Researcher: The target is a DUF1573 domain-containing protein.

Target sequence: MRNFFAIILVFTFGFLSHAQSGAKIEFTAKDNTIDYGTVSKNDDSGIRSFEFTNTGNEPLIIKEVKSSCGCTVPTKPTDPILPGKMGKIDVKYNMNPGPIRKTITVESNAINYEGGMVPLKIKGTVVAPEEVNMMEKKKSLPSN

Starting binder sequence: SHMLYEIRQKLKAGGVPKQELYRMKMSLLEFLDEAQNPQSGASPADIAEARALLAEVEELIKQQ

Here is the predicted structure of the unmutated complex.
């Protein structure tokens, strides 16, 4: 019984010693990537939400969200995200025709990413709306 | 190439904090990823400089 108790204590202490204290960020999007698919500016706002959970045991802080040209970040958390709680980061692509291939870098205090730096990606294709615009313009013009 | 010039100047000055080295790494990786698209217009000289800067930044991160 004393040897069993000592083994259990050592094993339990080992688990506590391996439990890292800190914030952790886990995004729901597979591979931290949102695929827009094939879209047009007329039918798509360009807004996508990266939802995440603090899977750590300390408050998660989103320090900064840096995007490349063609993206903005209209919404990000300004308050700490408590352990087990969710947050989101909205990104807005400008919807210029052509391929979408951009990285958004989240700077955080998360310990599960090097330097707390989380790369998020968006991909897809924007088709030119000019034929659709011309059709809509003809439809909306008064012919009376 | 403005970003590449600024990174080069900061590395020459030295004393770059580790957190800024991580930011540089992310920016350089993004630049190189975008440069894979032939329509990006990235020059061969800028691609070569970005790769050189990335190697220097990664070495500096390892040393800290």
């Amino acid at each position: 019984m004393r040897n069993f108790f000592a083994i259990i204590l050592v094993f339990t202490f080992g688990f506590l010693s391996h439990a890292q204290s800190g914030a952790k960020i886990e995004f729901t999007a597979k591979d931290n990537t949102i695929d827009y698919g094939t879209v047009s500016k007329n039918d798509d706002s360009g807004i996508r939400s990266f939802e995440f959970t603090n899977t750590g045991n300390e408050p998660l802080i989103i320090k900064e969200v840096k995007s490349s040209c063609g993206c903005t970040v209209p919404t990000k958390p300004t308050d700490p995200i408590l352990p087990g709680k969710m947050g989101k980061i909205d990104v807005k692509y400008n919807m210029n025709p052509g391929p979408i291939r951009k990285t958004i870098t989240v700077e955080s205090n998360a310990i599960n990413y090097e330097g707390g730096m989380v790369p998020l990606k968006i991909k897809g294709t924007v088709v030119a709306p000019e034929e659709v615009n011309m059709m809509e313009k003809k439809k909306s013009l008064p012919s009376n | 190439s403005h970003m590449l010039y600024e990174i080069r100047q900061k590395l020459k000055a030295g004393g770059v904090p580790k957190q800024e080295l991580y930011r540089m790494k992310m920016s350089l990786l993004e630049f190189l990823d975008e440069a894979q698209n032939p329509q990006s217009g990235a020059s061969p000289a800028d691609i070569a400089e970005a790769r050189a800067l990335l190697a220097e930044v990664e070495e500096l991160i390892k040393q800290q």

Modeller: All structures and binding effects discussed here are computed predictions, not measurements.

Researcher: What does the binder swap Q9E do?

Modeller: It ranks about level with the starting design. Gln9, in helix 1, becomes a similarly sized but negatively charged glutamate. Neither version has a reliable placement on the target, so there are no contacts to compare, and the swap is not kept.

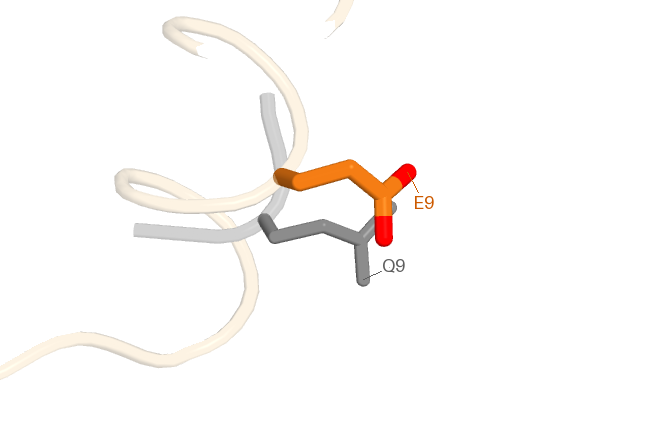
Q9E in close-up, with the old side chain gray and the new one orange; target residues are blue when drawn, but none is near enough here. Dashes in these pictures mark polar contacts in a single prediction; only those that persist from model to model count as bonds in the text.

Researcher: And Q19Y/Q36W?

Modeller: That variant comes out behind the starting design in the prediction. Two polar glutamines in the binder's helix 2 become bulky aromatics. The binding geometry stays uncertain, and the loss cannot be assigned to either swap alone.

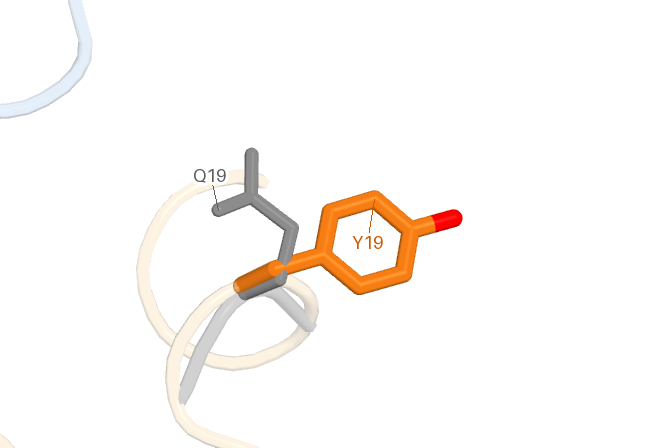
Q19Y, with the old binder laid onto the new pose and no target residue close enough to draw.

Researcher: How does M24F fare?

Modeller: Predicted binding is essentially unchanged. The binder's flexible Met24, in helix 2, becomes a more rigid phenylalanine, so the position stays hydrophobic. The binder still finds no clear placement, and the starting design stands.

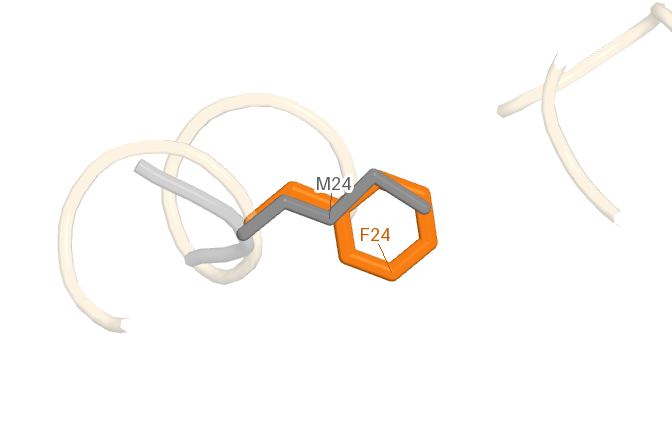
M24F, with no target residue near enough to show.

Researcher: What about Q36M?

Modeller: It underperforms in silico. Methionine has roughly the reach of the binder's Gln36 but lacks its hydrogen-bonding amide. That polar group may be useful, though neither model is dependable enough to identify a partner for it.

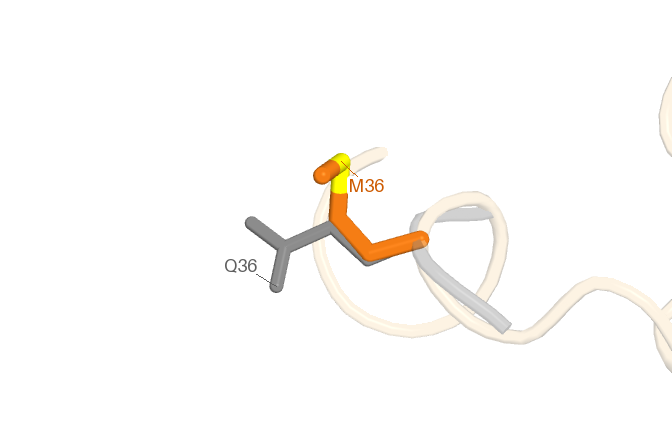
Q36M, with the old binder superimposed on the new pose and no target residue in drawing range.

Researcher: What happens with K25R/E34R?

Modeller: The pair is predicted to weaken binding. In the binder's helix 2, position 25 stays positive while position 34 flips from negative to positive. The reversal is the larger chemical change, but no variant isolates it, and the docking is too uncertain to supply a reason.

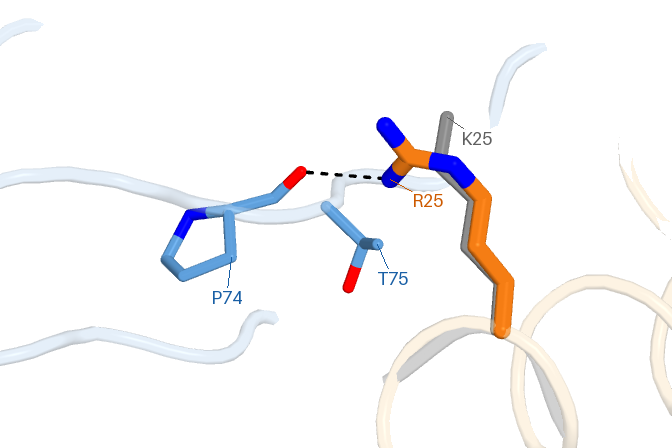
K25R with target Pro74 and Thr75, the old binder laid onto the new pose.

Researcher: And Q19K?

Modeller: This ranks worse than the starting design. The binder's Gln19 trades a neutral amide, which both donates and accepts hydrogen bonds, for a longer, positive side chain that only donates. No trustworthy contacts explain the result.

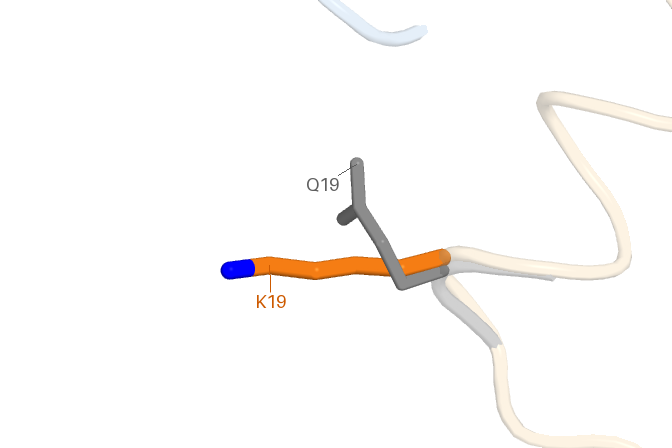
Q19K, with the old binder overlaid on the new pose and no target residue close enough to appear.

Researcher: What does Y22E do?

Modeller: It is predicted to destabilize the complex. Tyr22, in the binder's helix 2, gives up a broad aromatic ring for an acidic group. Lost packing surface is a possible cause, but the binder's placement is unresolved before and after.

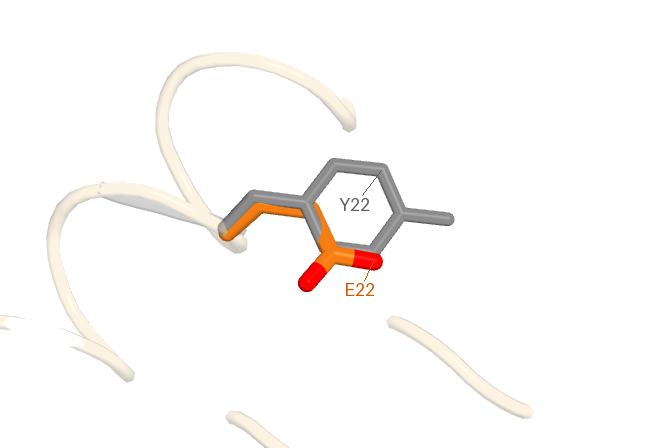
Y22E, with the old binder laid onto the new pose and no target residue near enough to draw.

Researcher: How about R23Y/K25F?

Modeller: The variant underperforms the starting design in silico. Two positive side chains on the binder's helix 2 turn aromatic, gaining hydrophobic surface and losing the ability to form salt bridges. Without a credible docked arrangement, it is unclear which change matters.

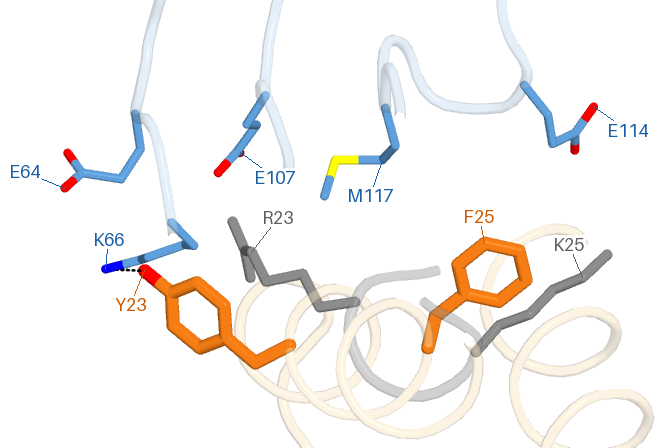
R23Y/K25F with target Glu64, Lys66, Glu107, Glu114 and Met117.

Researcher: And Y22N/S27T?

Modeller: It comes out behind in the prediction. The binder's Tyr22 shrinks to asparagine, and Ser27, in the same helix, becomes a branched threonine. Neither newcomer favors a helix, which might contribute, but the contacts are too uncertain to help.

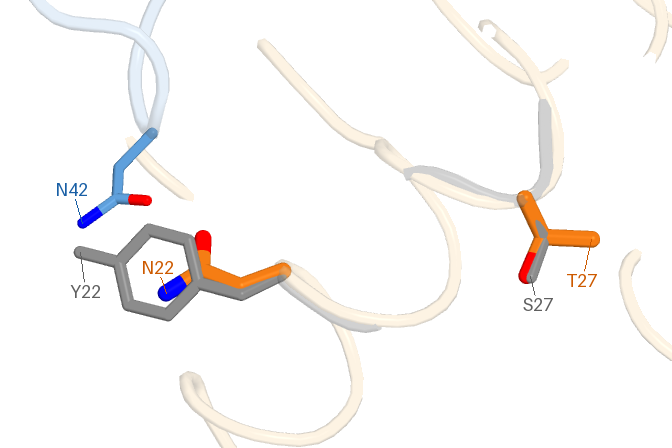
Y22N/S27T with target Asn42, the old binder superimposed on the new pose.

Researcher: What about Y22R?

Modeller: It ranks worse, so the starting design remains the best design so far. Variants with an acidic, a neutral polar or a basic replacement for the binder's Tyr22 all fall behind. That suggests the ring matters more than charge, although none docks convincingly and the asparagine comes with another swap.

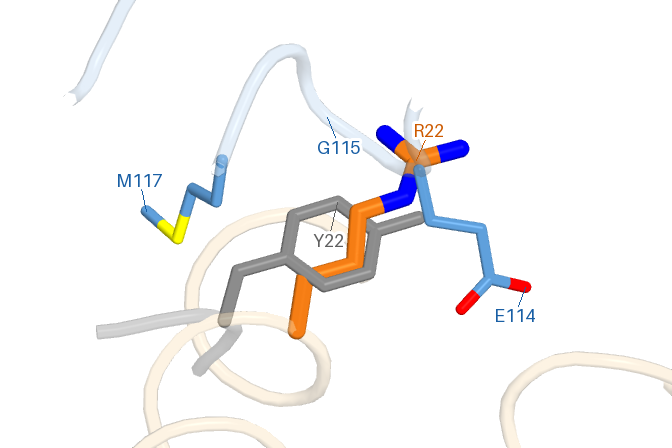
Y22R with target Glu114, Gly115 and Met117.

Researcher: What does E30A do?

Modeller: It is predicted to strengthen binding greatly, and this variant becomes the best design so far. With Glu30 in helix 2, the binder has no reliable placement. With Ala30 it takes up a defined position, the alanine resting against Thr103 in a target strand.

A plausible inference is that this spot is too tight for glutamate, whose charge would also be costly to remove from water. Alanine is small, nonpolar and favors a helix, so it may let helix 2 lie close to the strand. E30A is carried forward.

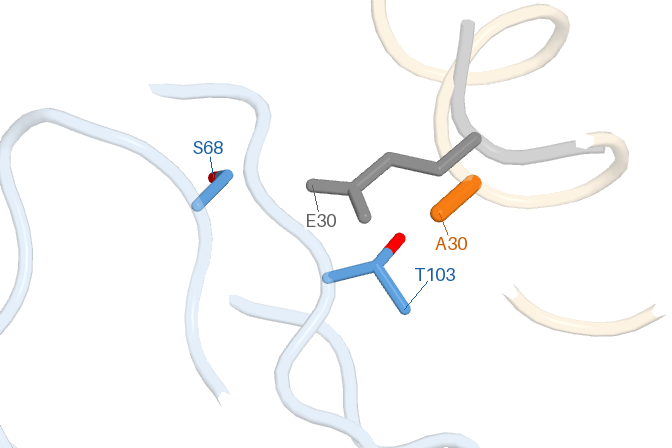
E30A with target Ser68 and Thr103.

Researcher: On that background, how does Q19N/Q39F fare?

Modeller: It underperforms the E30A design in silico. The binder's Gln19 hydrogen-bonds to target Glu107 and the backbone of target Gly115, whereas Asn19 loses those bonds and only grazes target Met117. In a binder loop, Phe39 lies against target Pro99, as Gln39 does. The binder's Tyr22 also gains contact with target Met117, evidently without making up the difference.

Asparagine is one methylene shorter than glutamine, so its amide probably cannot reach the same partners. Q39F may still share the responsibility.

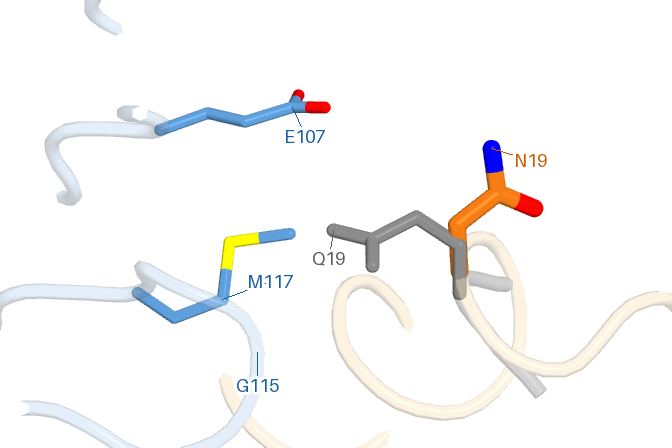
Q19N with target Glu107, Gly115 and Met117.

Researcher: And D46E?

Modeller: The prediction hardly moves, and the swap is not kept. Position 46, in the binder's helix 3, keeps its negative charge on a longer side chain. Neither residue makes lasting contact with the target, which fits the neutral result.

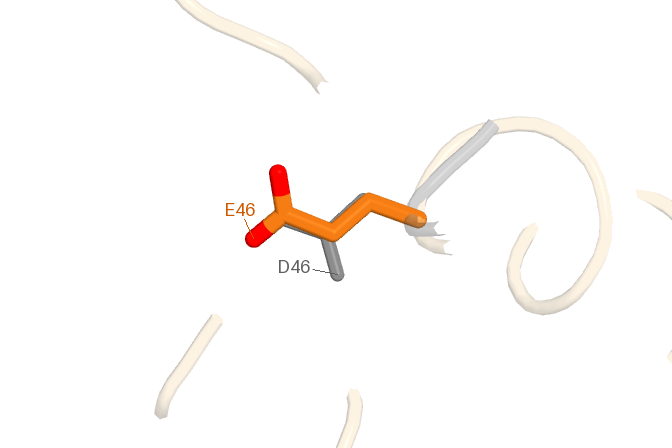
D46E, with no target residue close enough to show.

Researcher: What happens with R23N/Q39L?

Modeller: That variant ranks far worse than the E30A design. Beforehand, the binder's Arg23 forms a salt bridge with target Glu107 and leans on target Met117, while its Gln39 meets target Pro99. Afterwards, the binder as a whole has no dependable placement.

Asparagine has neither arginine's charge nor its length, so losing Arg23 is the likelier cause. Position 39 also retains its contact in the phenylalanine variant, but neither R23N nor Q39L is tested alone.

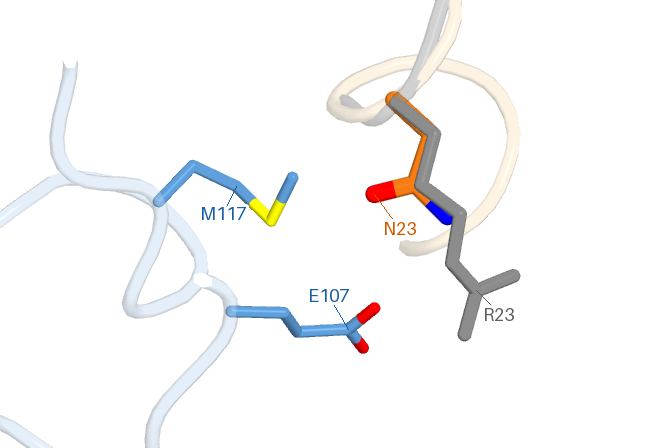
R23N with target Glu107 and Met117, the variant laid onto the earlier design's pose.

Researcher: What does Q9E do now that Ala30 is present?

Modeller: It ranks about the same as the best design so far and is left out. Neither Gln9 nor Glu9 of the binder consistently touches the target, so the added charge probably has little to act on.

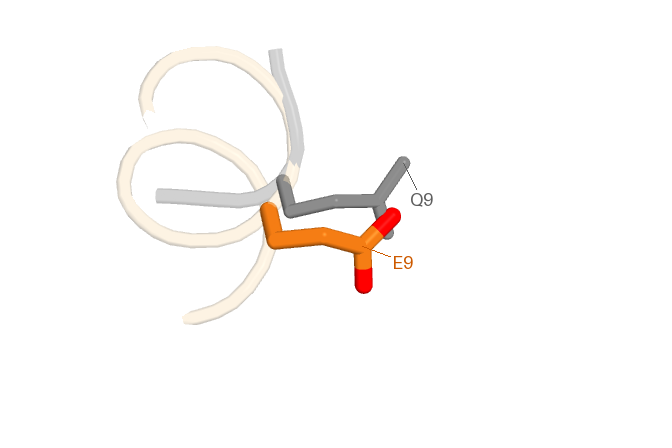
Q9E, with no target residue within drawing range.

Researcher: And L28D/R51K?

Modeller: This variant comes out ahead of the E30A design in the prediction, and both swaps are kept. The binder's hydrophobic Leu28, in helix 2, becomes an acidic aspartate, while Arg51, in helix 3, becomes a lysine of the same charge. Neither position engages the target steadily before or after, so contacts do not explain the gain. An indirect effect on the binder's fold or overall charge is possible, and neither swap can take the credit alone.

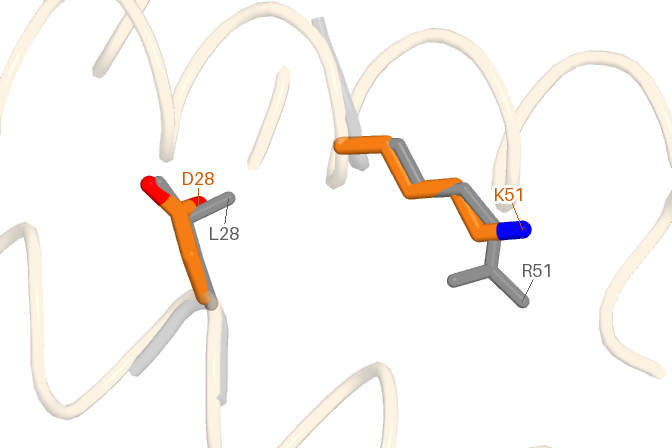
L28D/R51K, with no target residue near enough to draw.

Researcher: Which design is best overall?

Modeller: The one carrying L28D/E30A/R51K. It ranks far better than the starting design, and its interface is predicted with confidence.

Final binder sequence: SHMLYEIRQKLKAGGVPKQELYRMKMSDLAFLDEAQNPQSGASPADIAEAKALLAEVEELIKQQ

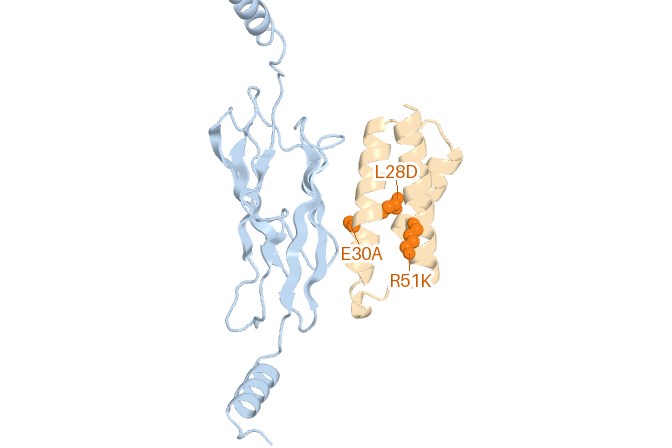
The whole final complex, with the target pale blue, the binder pale orange and the L28D/E30A/R51K side chains as orange spheres.

Researcher: What does this target want from a binder?

Modeller: The predictions favor a helix lying against the target's strands, with a nonpolar center between polar flanks. At the center, the binder's small Ala30 meets target Thr103, the clearest lesson from any single swap. Nearby, its hydrophobic Met26 nestles against target Thr105, Met117 and Pro119.

Toward the start of helix 2, the modelled interface uses long polar and positive side chains. Binder Gln19 hydrogen-bonds to target Glu107 and Gly115, while binder Arg23 and Lys25 form salt bridges with target Glu107 and Glu114, respectively. The binder's aromatic Tyr22 covers target Glu114 and Gly115.

Toward the other end, the binder supplies acids and amides. Its Asp33 pairs with target Arg101 and Lys121, and its Glu34 hydrogen-bonds to target Ser68 and the Thr103 backbone while lying against Lys102. Binder Gln36 hydrogen-bonds to target Arg101, and the binder's loop residues Asn37 and Gln39 rest on target Pro99. Met26, Asp33 and Asn37 are never swapped, so their roles come from the modelled structure alone.

The predictions argue against glutamate at binder position 30 and, less directly, against shortening Gln19 or removing Tyr22's ring, Arg23's charge, Glu34's acid or Gln36's amide. None of the variants that add aromatic bulk comes out ahead. What they favor is a close fit at the center, with complementary charges and hydrogen bonds on either side.